Designing an antibody Fv against an XRE family transcriptional regulator

Let's begin with a phenylalanine. It sits in an arginine-rich loop between two helices of our target, an XRE family transcriptional regulator from Bacillota. Our antibody Fv covers that loop, both helices and the acidic tail beyond them. Every structure and binding effect here is computed, and none is measured.

The target sequence is: MLGTRIAALRREAGLSQAELAQRLQVSPSALGMYEQERREPSMQTLVKLSRELGVTTDYLLTGTPAEKERAELEEMLLGRIRAADQRLEQRRERPFSREELAVLFAAMLMEE

The starting design is: VH: EVQLVESGGGLVQPGGSLRLSCAASGYTFSNYLINWVRQAPGKGLEWMGWIFVEFARTIYADSVKGRFTFSLDTSKSTAYLQMNSLRAEDTAVYYCARTKKFFVLGYWGQGTLVTVSS VL: DIQMTQSPSSLSASVGDRVTITCKASQNINSWLAWYQQKPGKAPKALIYSASTLLSGVPYRFSGSGSGTDFTLTISSLQPEDFATYYCQQSYDFAFTFGQGTKVEIK

Predicted structure:
Amino acid sequence: MLGTRIAALRREAGLSQAELAQRLQVSPSALGMYEQERREPSMQTLVKLSRELGVTTDYLLTGTPAEKERAELEEMLLGRIRAADQRLEQRRERPFSREELAVLFAAMLMEE
Amino acid sequence: EVQLVESGGGLVQPGGSLRLSCAASGYTFSNYLINWVRQAPGKGLEWMGWIFVEFARTIYADSVKGRFTFSLDTSKSTAYLQMNSLRAEDTAVYYCARTKKFFVLGYWGQGTLVTVSS
Amino acid sequence: DIQMTQSPSSLSASVGDRVTITCKASQNINSWLAWYQQKPGKAPKALIYSASTLLSGVPYRFSGSGSGTDFTLTISSLQPEDFATYYCQQSYDFAFTFGQGTKVEIK
Repeated sequence: MLGTRIAALRREAGLSQAELAQRLQVSPSALGMYEQERREPSMQTLVKLSRELGVTTDYLLTGTPAEKERAELEEMLLGRIRAADQRLEQRRERPFSREELAVLFAAMLMEE
Repeated sequence: EVQLVESGGGLVQPGGSLRLSCAASGYTFSNYLINWVRQAPGKGLEWMGWIFVEFARTIYADSVKGRFTFSLDTSKSTAYLQMNSLRAEDTAVYYCARTKKFFVLGYWGQGTLVTVSS
Repeated sequence: DIQMTQSPSSLSASVGDRVTITCKASQNINSWLAWYQQKPGKAPKALIYSASTLLSGVPYRFSGSGSGTDFTLTISSLQPEDFATYYCQQSYDFAFTFGQGTKVEIK
């Protein structure tokens, strides 16, 4: 399902596999394997796919295309981020960077 | 098929050290959290912490912070739990578990027994 | 840390009974709660995430409800394979915590 969504969105954007692979900084064969579901992309690559294809990571991972569902999920995650910052301070842990939080957010949405 | 296999459990004396391994397969190792969870004989589950493989970022439970360390060998798709200054109360079955959606622990290894005894 | 308290600690029931297990969080965790089943000598198995969403392959007799601080796992008609220990677990905080467990035994 992830692979077919990537392929469909790429075609909708008018991009060849080689063109999208260049934007993602992966080989065209790696992108081909992602689309064929022969290889799972890294979370960093999923975030780049989201940006380049103009969709949320939650749509890529779940196929659920609802603005209200996205807004509810984002609100839940923002509430969690605030609580996590408070808990990290109490635990004398360093805060998560924006990149770490973005990749944790993507990992939280992974279907299996 | 996602699989997690713990190894390295055994008998160790108080004050000793032991390293557990969690060999992962069937998925892209870097994309997920590996959690360590232990269960003392006849007791409930105790979360010990997790490592997010992509950044090697760790969060530890207070009960193990300072004595136990999580680490990785990404070339072997393996997570490690280094346990130091072991005590009798560390006797437990140790599990590794990988997250699914909303951080539910959807995949578990079979567990490995650590016994801390004189 | 967020404390999770389960009730009861154990219960006895017969096949066909409706079984209800509760879990209370020490603070609001919205719906970031999972339920696990564990049989003796086995690893836990996830049943429910997000308070009420069943994992694939979990029988529909299992259901979860609640939000905020009070959560319930219900087994609508207990089957022989359901005699096990059940755990709730919050993932609202980055430091996850489990409840102490509820053992469901044959009456």

Numbering runs sequentially along each chain, not by an antibody scheme, making that phenylalanine target Phe96. Each round applies swaps to the best design so far.

Round 1. We swap heavy-chain Tyr27 and Tyr32 to Lys. Tyr27 has no steady contact, while Tyr32 rests against target Met110 and Glu112 in the tail. The pair is expected to leave affinity intact, so we keep the starting design. Lys32 forms a salt bridge with Glu112 but loses Met110, perhaps an even trade.

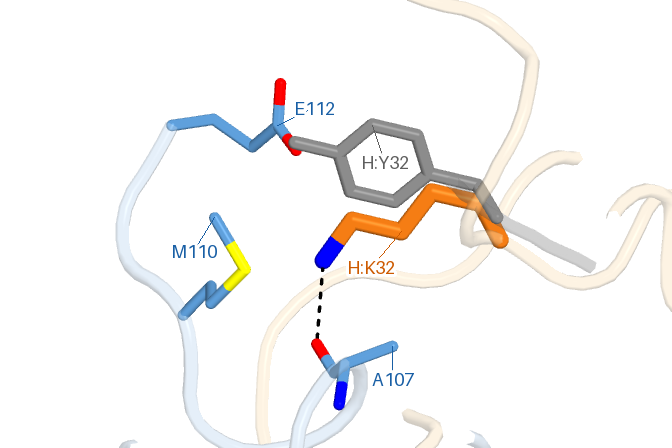
Heavy-chain Tyr32 to Lys near target Met110 and Glu112, overlaid on the new pose, with the old side chain gray, the new orange and target residues blue. Each close-up shows one of several predicted models, with close polar atoms joined by dashes; the text goes by what most predictions agree on, which may be fewer bonds.

Round 2. Next come heavy-chain Tyr32 to Thr, Arg57 to Tyr and Phe103 to Ile. Tyr32 meets the tail, and Phe103 touches target Arg80, Leu104 and Met108. Arg57, in CDR-H2, lies against target Arg94 and Phe96, hydrogen-bonds to the Arg94 backbone and salt-bridges to Glu100. The predicted interface is worse. No reliable pose emerges, and we cannot single out a swap.

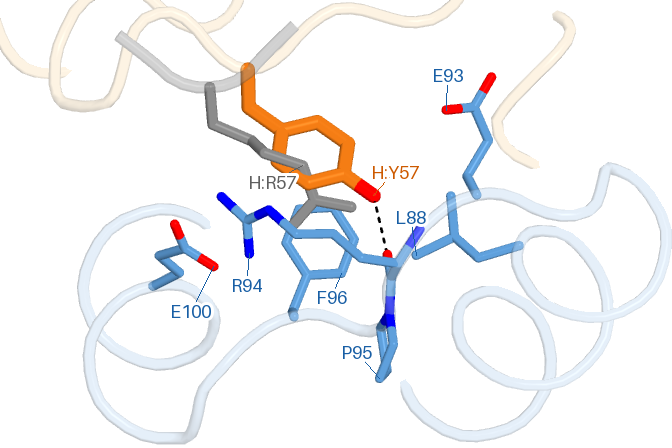
Heavy-chain Arg57 to Tyr near target Arg94, Phe96 and Glu100.

Round 3. We try heavy-chain Tyr27 to Trp and Tyr107 to Ile. The first lacks steady contact, and the second grazes target Glu112. With these introduced, predicted binding is about unchanged. Neither new residue holds the target, suggesting both positions are peripheral here.

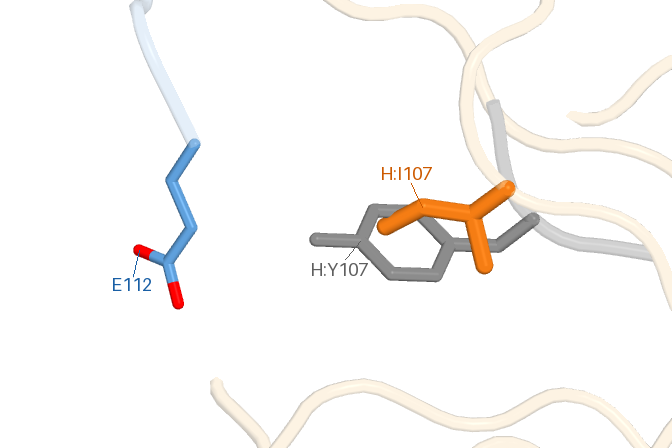
Heavy-chain Tyr107 to Ile near target Glu112.

Round 4. Light-chain Trp32 and Ser91 both become His. Trp32 covers target Leu77, Arg80 and Met108, and the Ser91 backbone hydrogen-bonds to Arg80. This variant is modelled as a roughly equivalent binder. His32 meets target Met76 instead, while His91 keeps the bond, which needs no particular side chain. We still hold the starting design.

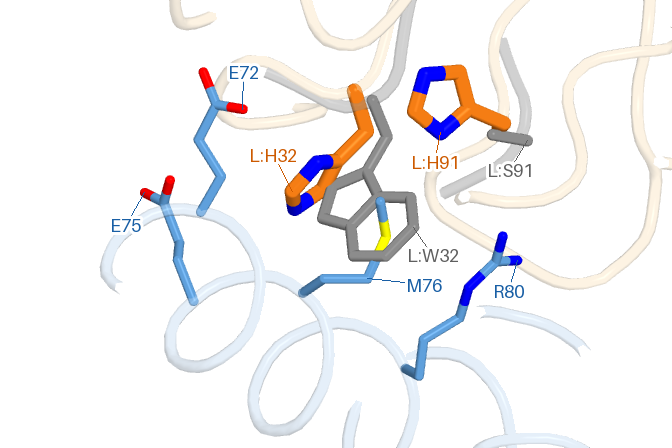
Light-chain Trp32 and Ser91 to His near target Met76 and Arg80, overlaid on the new pose.

Round 5. Now take heavy-chain Glu54 to Ala and Arg57 to Pro, with light-chain Phe94 to Leu. Glu54 touches target Val103, Arg57 holds the loop and Glu100, and Phe94 sits against target Ala84, Phe96 and Leu104. These swaps are expected to lower affinity. The pose is uncertain, but removing two partners of Phe96 could plausibly hurt.

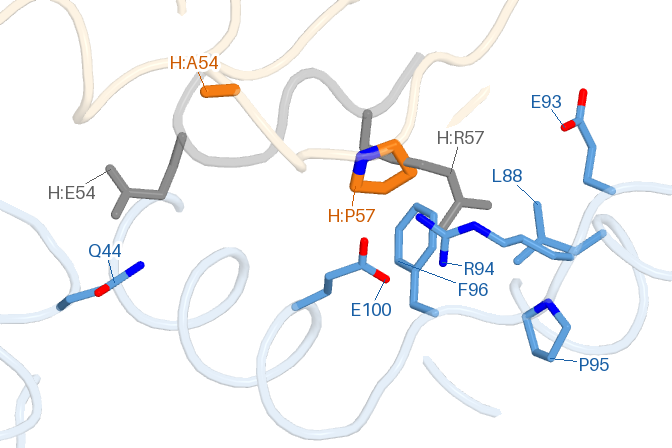
Heavy-chain Arg57 to Pro and Glu54 to Ala, laid onto the earlier pose near target Phe96 and Glu100.

Round 6. We swap heavy-chain Asn31 to Ser and Tyr32 to Val. Asn31 brushes target Ala107, and Tyr32 meets Met110 and Glu112. The predicted interface is about as good as before. Ser31 makes only glancing contacts and Val32 none that persist, so the tyrosine seems dispensable here.

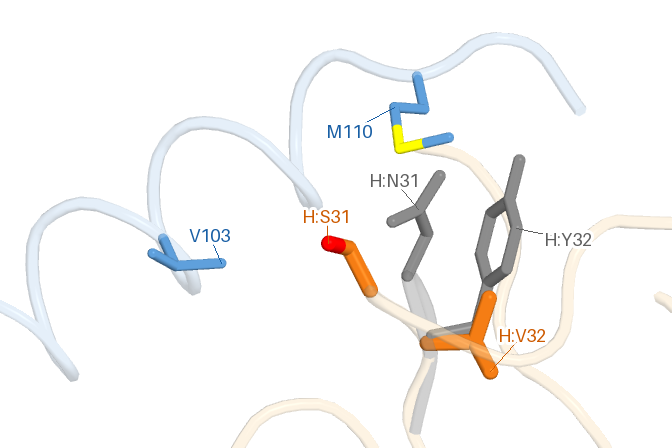
Heavy-chain Asn31 to Ser and Tyr32 to Val near target Val103 and Met110, overlaid on the new pose.

Round 7. Consider heavy-chain Ser30 to Arg and Arg57 to Ser, plus light-chain Phe94 to Lys. Ser30 has no steady contact, while the other two both touch target Phe96. Once they are swapped, predicted binding weakens, with no dependable pose. Serine probably cannot reach target Glu100, and lysine brings charge into a greasy patch.

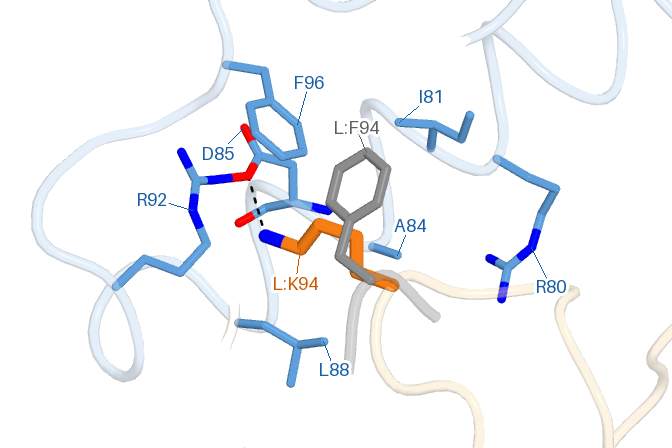
Light-chain Phe94 to Lys near target Arg80, Ala84 and Phe96.

Round 8. Heavy-chain Arg57 and light-chain Asp93 both become Tyr. They form salt bridges with target Glu100 and Arg87, respectively. Set against the best design so far, this is a weaker predicted binder. Its pose is unresolved, but neutral tyrosines can replace neither charge pair, a likely cost.

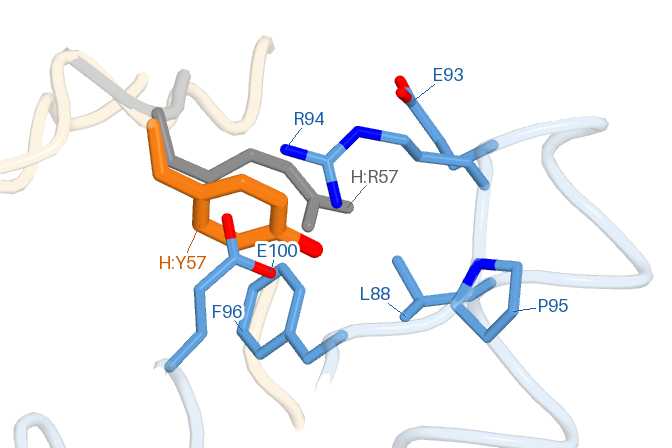
Heavy-chain Arg57 to Tyr, laid onto the earlier pose near target Arg94, Phe96 and Glu100.

Round 9. We try heavy-chain Tyr32 to Phe, at the target's tail, and Arg57 to Ile, at its loop and Glu100. The pair is expected to lower affinity, and no trustworthy pose appears. Since position 32 has tolerated harsher changes, suspicion falls on losing the arginine.

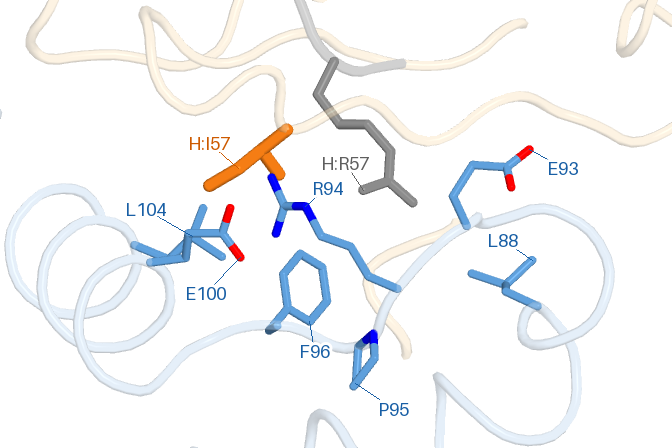
Heavy-chain Arg57 to Ile near target Arg94, Phe96 and Glu100.

Round 10. We combine heavy-chain Glu54 to Ala with light-chain Ala95 to Ile. They touch target Val103 and Arg91, respectively. The predicted interface is better, and we carry both swaps forward. Ala54 only skims Val103, while Ile95 reaches target Arg87 as well as Arg91. Covering the arginines' carbon stems may help, as may removing an acid near target Glu99 and Glu100.

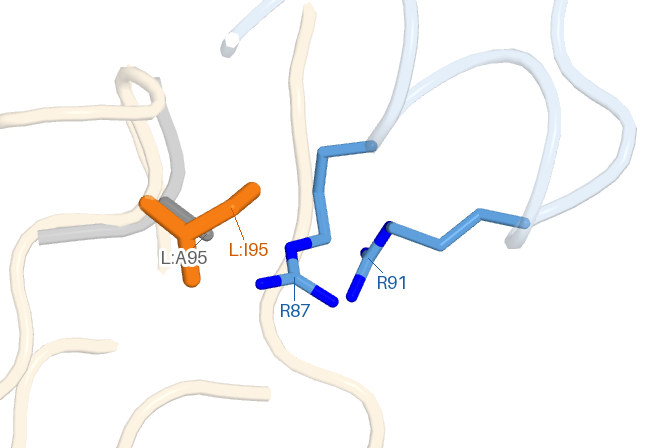
Light-chain Ala95 to Ile near target Arg87 and Arg91.

Round 11. In CDR-L3, we swap light-chain Ser91 to Thr, Tyr92 to Phe and Asp93 to Asn. Ser91 bonds to target Arg80, Tyr92 covers Gly79, Arg80 and Ala83, and Asp93 touches Ala83 and pairs with Arg87. With these in place, predicted binding weakens. Thr91 loses its bond, Phe92 keeps only Arg80, and Asn93 forms no salt bridge. Any of these losses could contribute.

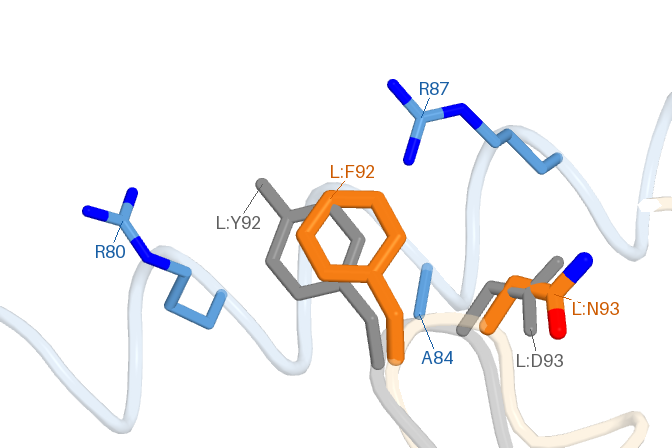
Light-chain Tyr92 to Phe and Asp93 to Asn near target Arg80 and Arg87, overlaid on the new pose.

Round 12. Next are heavy-chain Phe55 to Pro and Phe102 to Tyr, with light-chain Tyr92 to Trp. Phe55 touches target Glu99, Glu100 and Val103, Phe102 bonds backbone to backbone with Met108, and Tyr92 covers Gly79, Arg80 and Ala83. This variant is a stronger predicted binder, and we keep all three swaps. Those contacts survive, Tyr102 adds target Leu109, and the Trp92 backbone bonds to Arg80. Proline might also stiffen CDR-H2, but the credit cannot be divided.

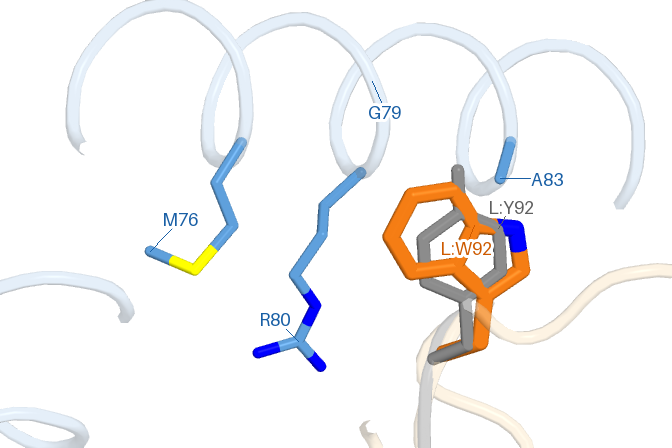
Light-chain Tyr92 to Trp near target Gly79, Arg80 and Ala83, overlaid on the new pose.

Round 13. We swap heavy-chain Phe52 to Tyr and light-chain Trp92 to Met. Phe52 touches target Val103, and Trp92 covers Gly79, Arg80 and Ala83. The pair is expected to raise affinity, giving a new best design so far. Tyr52 keeps Val103 and Met92 keeps only Ala83, which hardly explains the gain. The benefit may be indirect, as heavy-chain Tyr102 now reaches target Leu73, Leu77 and Arg80.

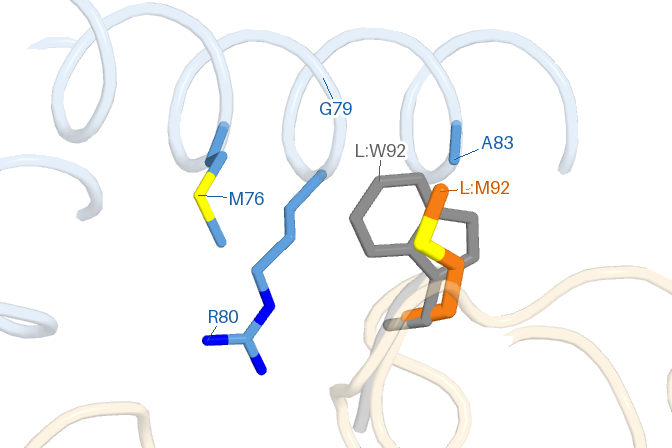
Light-chain Trp92 to Met near target Gly79, Arg80 and Ala83.

Round 14. Now take heavy-chain Lys100 to Asn and Tyr107 to Arg. Both hold target Glu112, by a salt bridge and a hydrogen bond respectively. The predicted interface is about equal, so neither swap is kept. Asn100 gives up the bridge and Arg107 makes one, suggesting that either position can supply the charge.

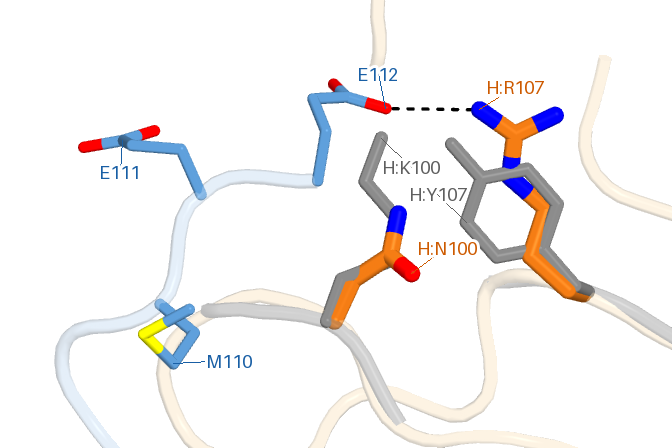
Heavy-chain Lys100 to Asn and Tyr107 to Arg near target Glu112, overlaid on the new pose.

Round 15. We try heavy-chain Lys100 to Arg and light-chain Asp93 to Trp, whose current side chains pair with target Glu112 and Arg87. Once these are introduced, predicted binding becomes far weaker. Both new residues still touch their partners, but neither forms a salt bridge. Touching alone apparently cannot replace charge pairing.

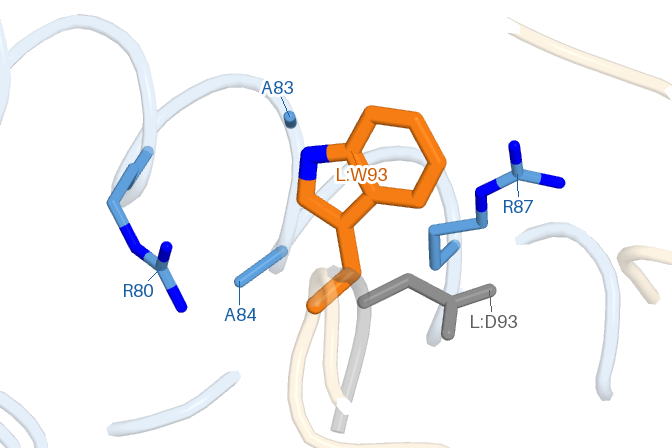
Light-chain Asp93 to Trp near target Ala83 and Arg87, overlaid on the new pose.

Round 16. We swap heavy-chain Asn31 to Tyr, Tyr32 to Met and Arg57 to Phe. Asn31 grazes target Ala107 and Met110, and Tyr32 holds the tail. Arg57 now bonds to the target's Arg94 and Pro95 backbones besides pairing with Glu100. This variant is a far weaker predicted binder. Tyr31 stays marginal and Met32 loses contact. Phe57 meets target Phe96, Glu100, Val103 and Leu104 but makes no polar bonds, probably the main loss.

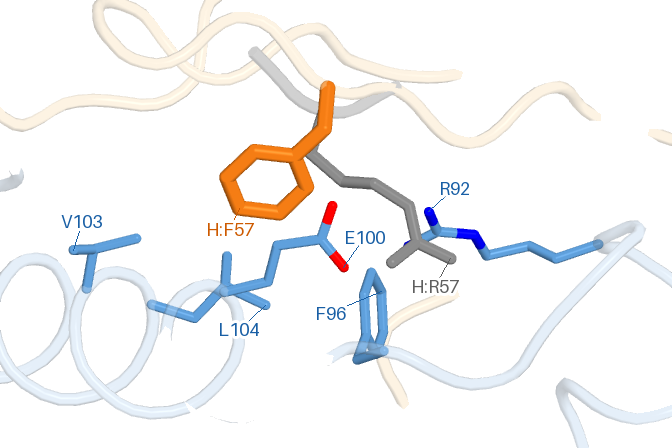
Heavy-chain Arg57 to Phe near target Phe96, Glu100 and Leu104, overlaid on the new pose.

Round 17. Consider heavy-chain Tyr52 to Ile, against target Val103, and Arg57 to Leu, at the loop and Glu100. These are expected to lower affinity sharply. Ile52 retains Val103, while Leu57 touches target Phe96, Glu100 and Leu104 without the hydrogen bonds or salt bridge. Again, a greasy side chain seems a poor substitute.

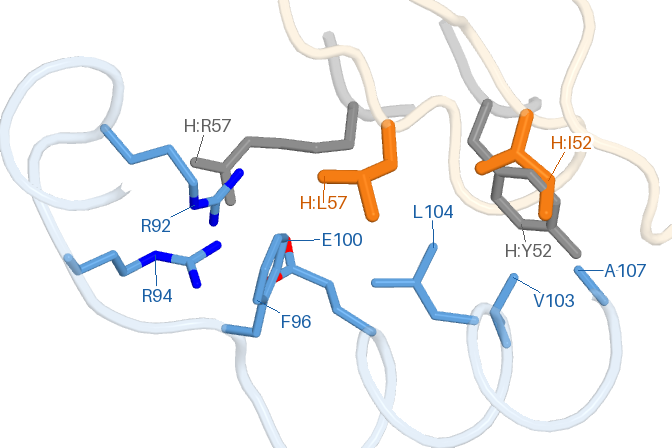
Heavy-chain Arg57 to Leu and Tyr52 to Ile near target Phe96, Glu100 and Val103.

Round 18. We swap heavy-chain Tyr32 to Lys and Arg57 to Ser, residues that hold the target's tail and loop respectively. The predicted interface is far worse, with no credible pose. Lys32 was tolerated in the starting design, so losing Arg57 is the likelier cause.

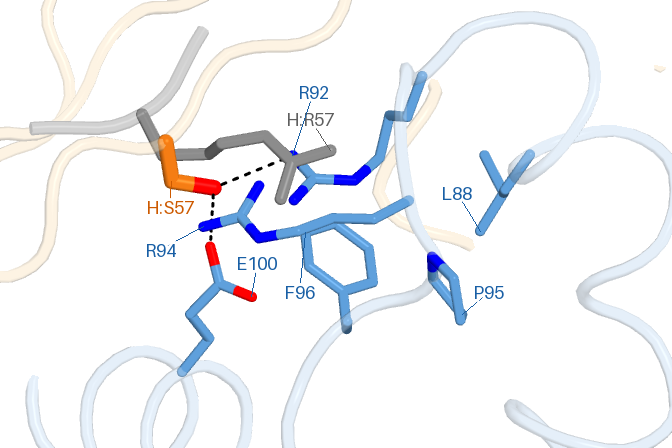
Heavy-chain Arg57 to Ser near target Arg94, Pro95 and Glu100.

The best design overall comes from round 13, with heavy-chain Tyr52, Ala54, Pro55 and Tyr102 and light-chain Met92 and Ile95. It is predicted to be far better than the start, though its modelled interface is only moderately certain.

Its sequence is: VH: EVQLVESGGGLVQPGGSLRLSCAASGYTFSNYLINWVRQAPGKGLEWMGWIYVAPARTIYADSVKGRFTFSLDTSKSTAYLQMNSLRAEDTAVYYCARTKKYFVLGYWGQGTLVTVSS VL: DIQMTQSPSSLSASVGDRVTITCKASQNINSWLAWYQQKPGKAPKALIYSASTLLSGVPYRFSGSGSGTDFTLTISSLQPEDFATYYCQQSMDFIFTFGQGTKVEIK

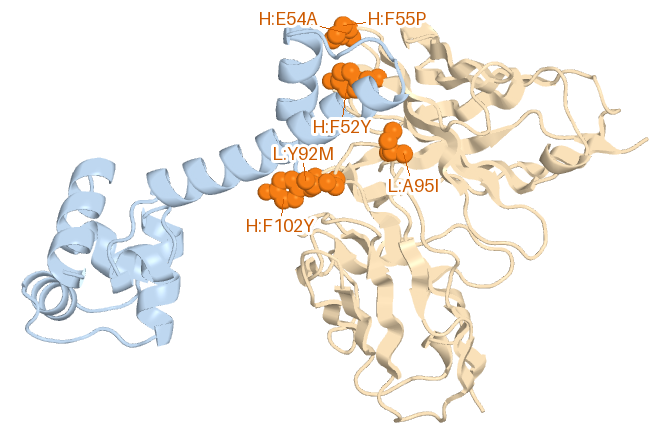
The final complex, with the target pale blue, the binder pale orange and side chains that differ from the start as orange spheres.

So what does this target want? The predictions favor arginine at heavy-chain 57, bonding to the loop backbone and target Glu100, and aspartate at light-chain 93, facing target Arg87. Every variant replacing either fares worse, although neither is swapped alone. Between them, the favored design sets aromatic rings against target Phe96, Leu104 and Met108, using heavy-chain Trp50, Tyr102 and Phe103 and light-chain Phe94. Heavy-chain Lys100 and Lys101 answer the acidic tail, and light-chain Ile95 covers target Arg87. Heavy-chain positions 27, 31 and 32 look permissive in the starting design. Above all, the predictions favor keeping the charge pairs, so avoid trading them for neutral or greasy side chains, however well those seem to fit.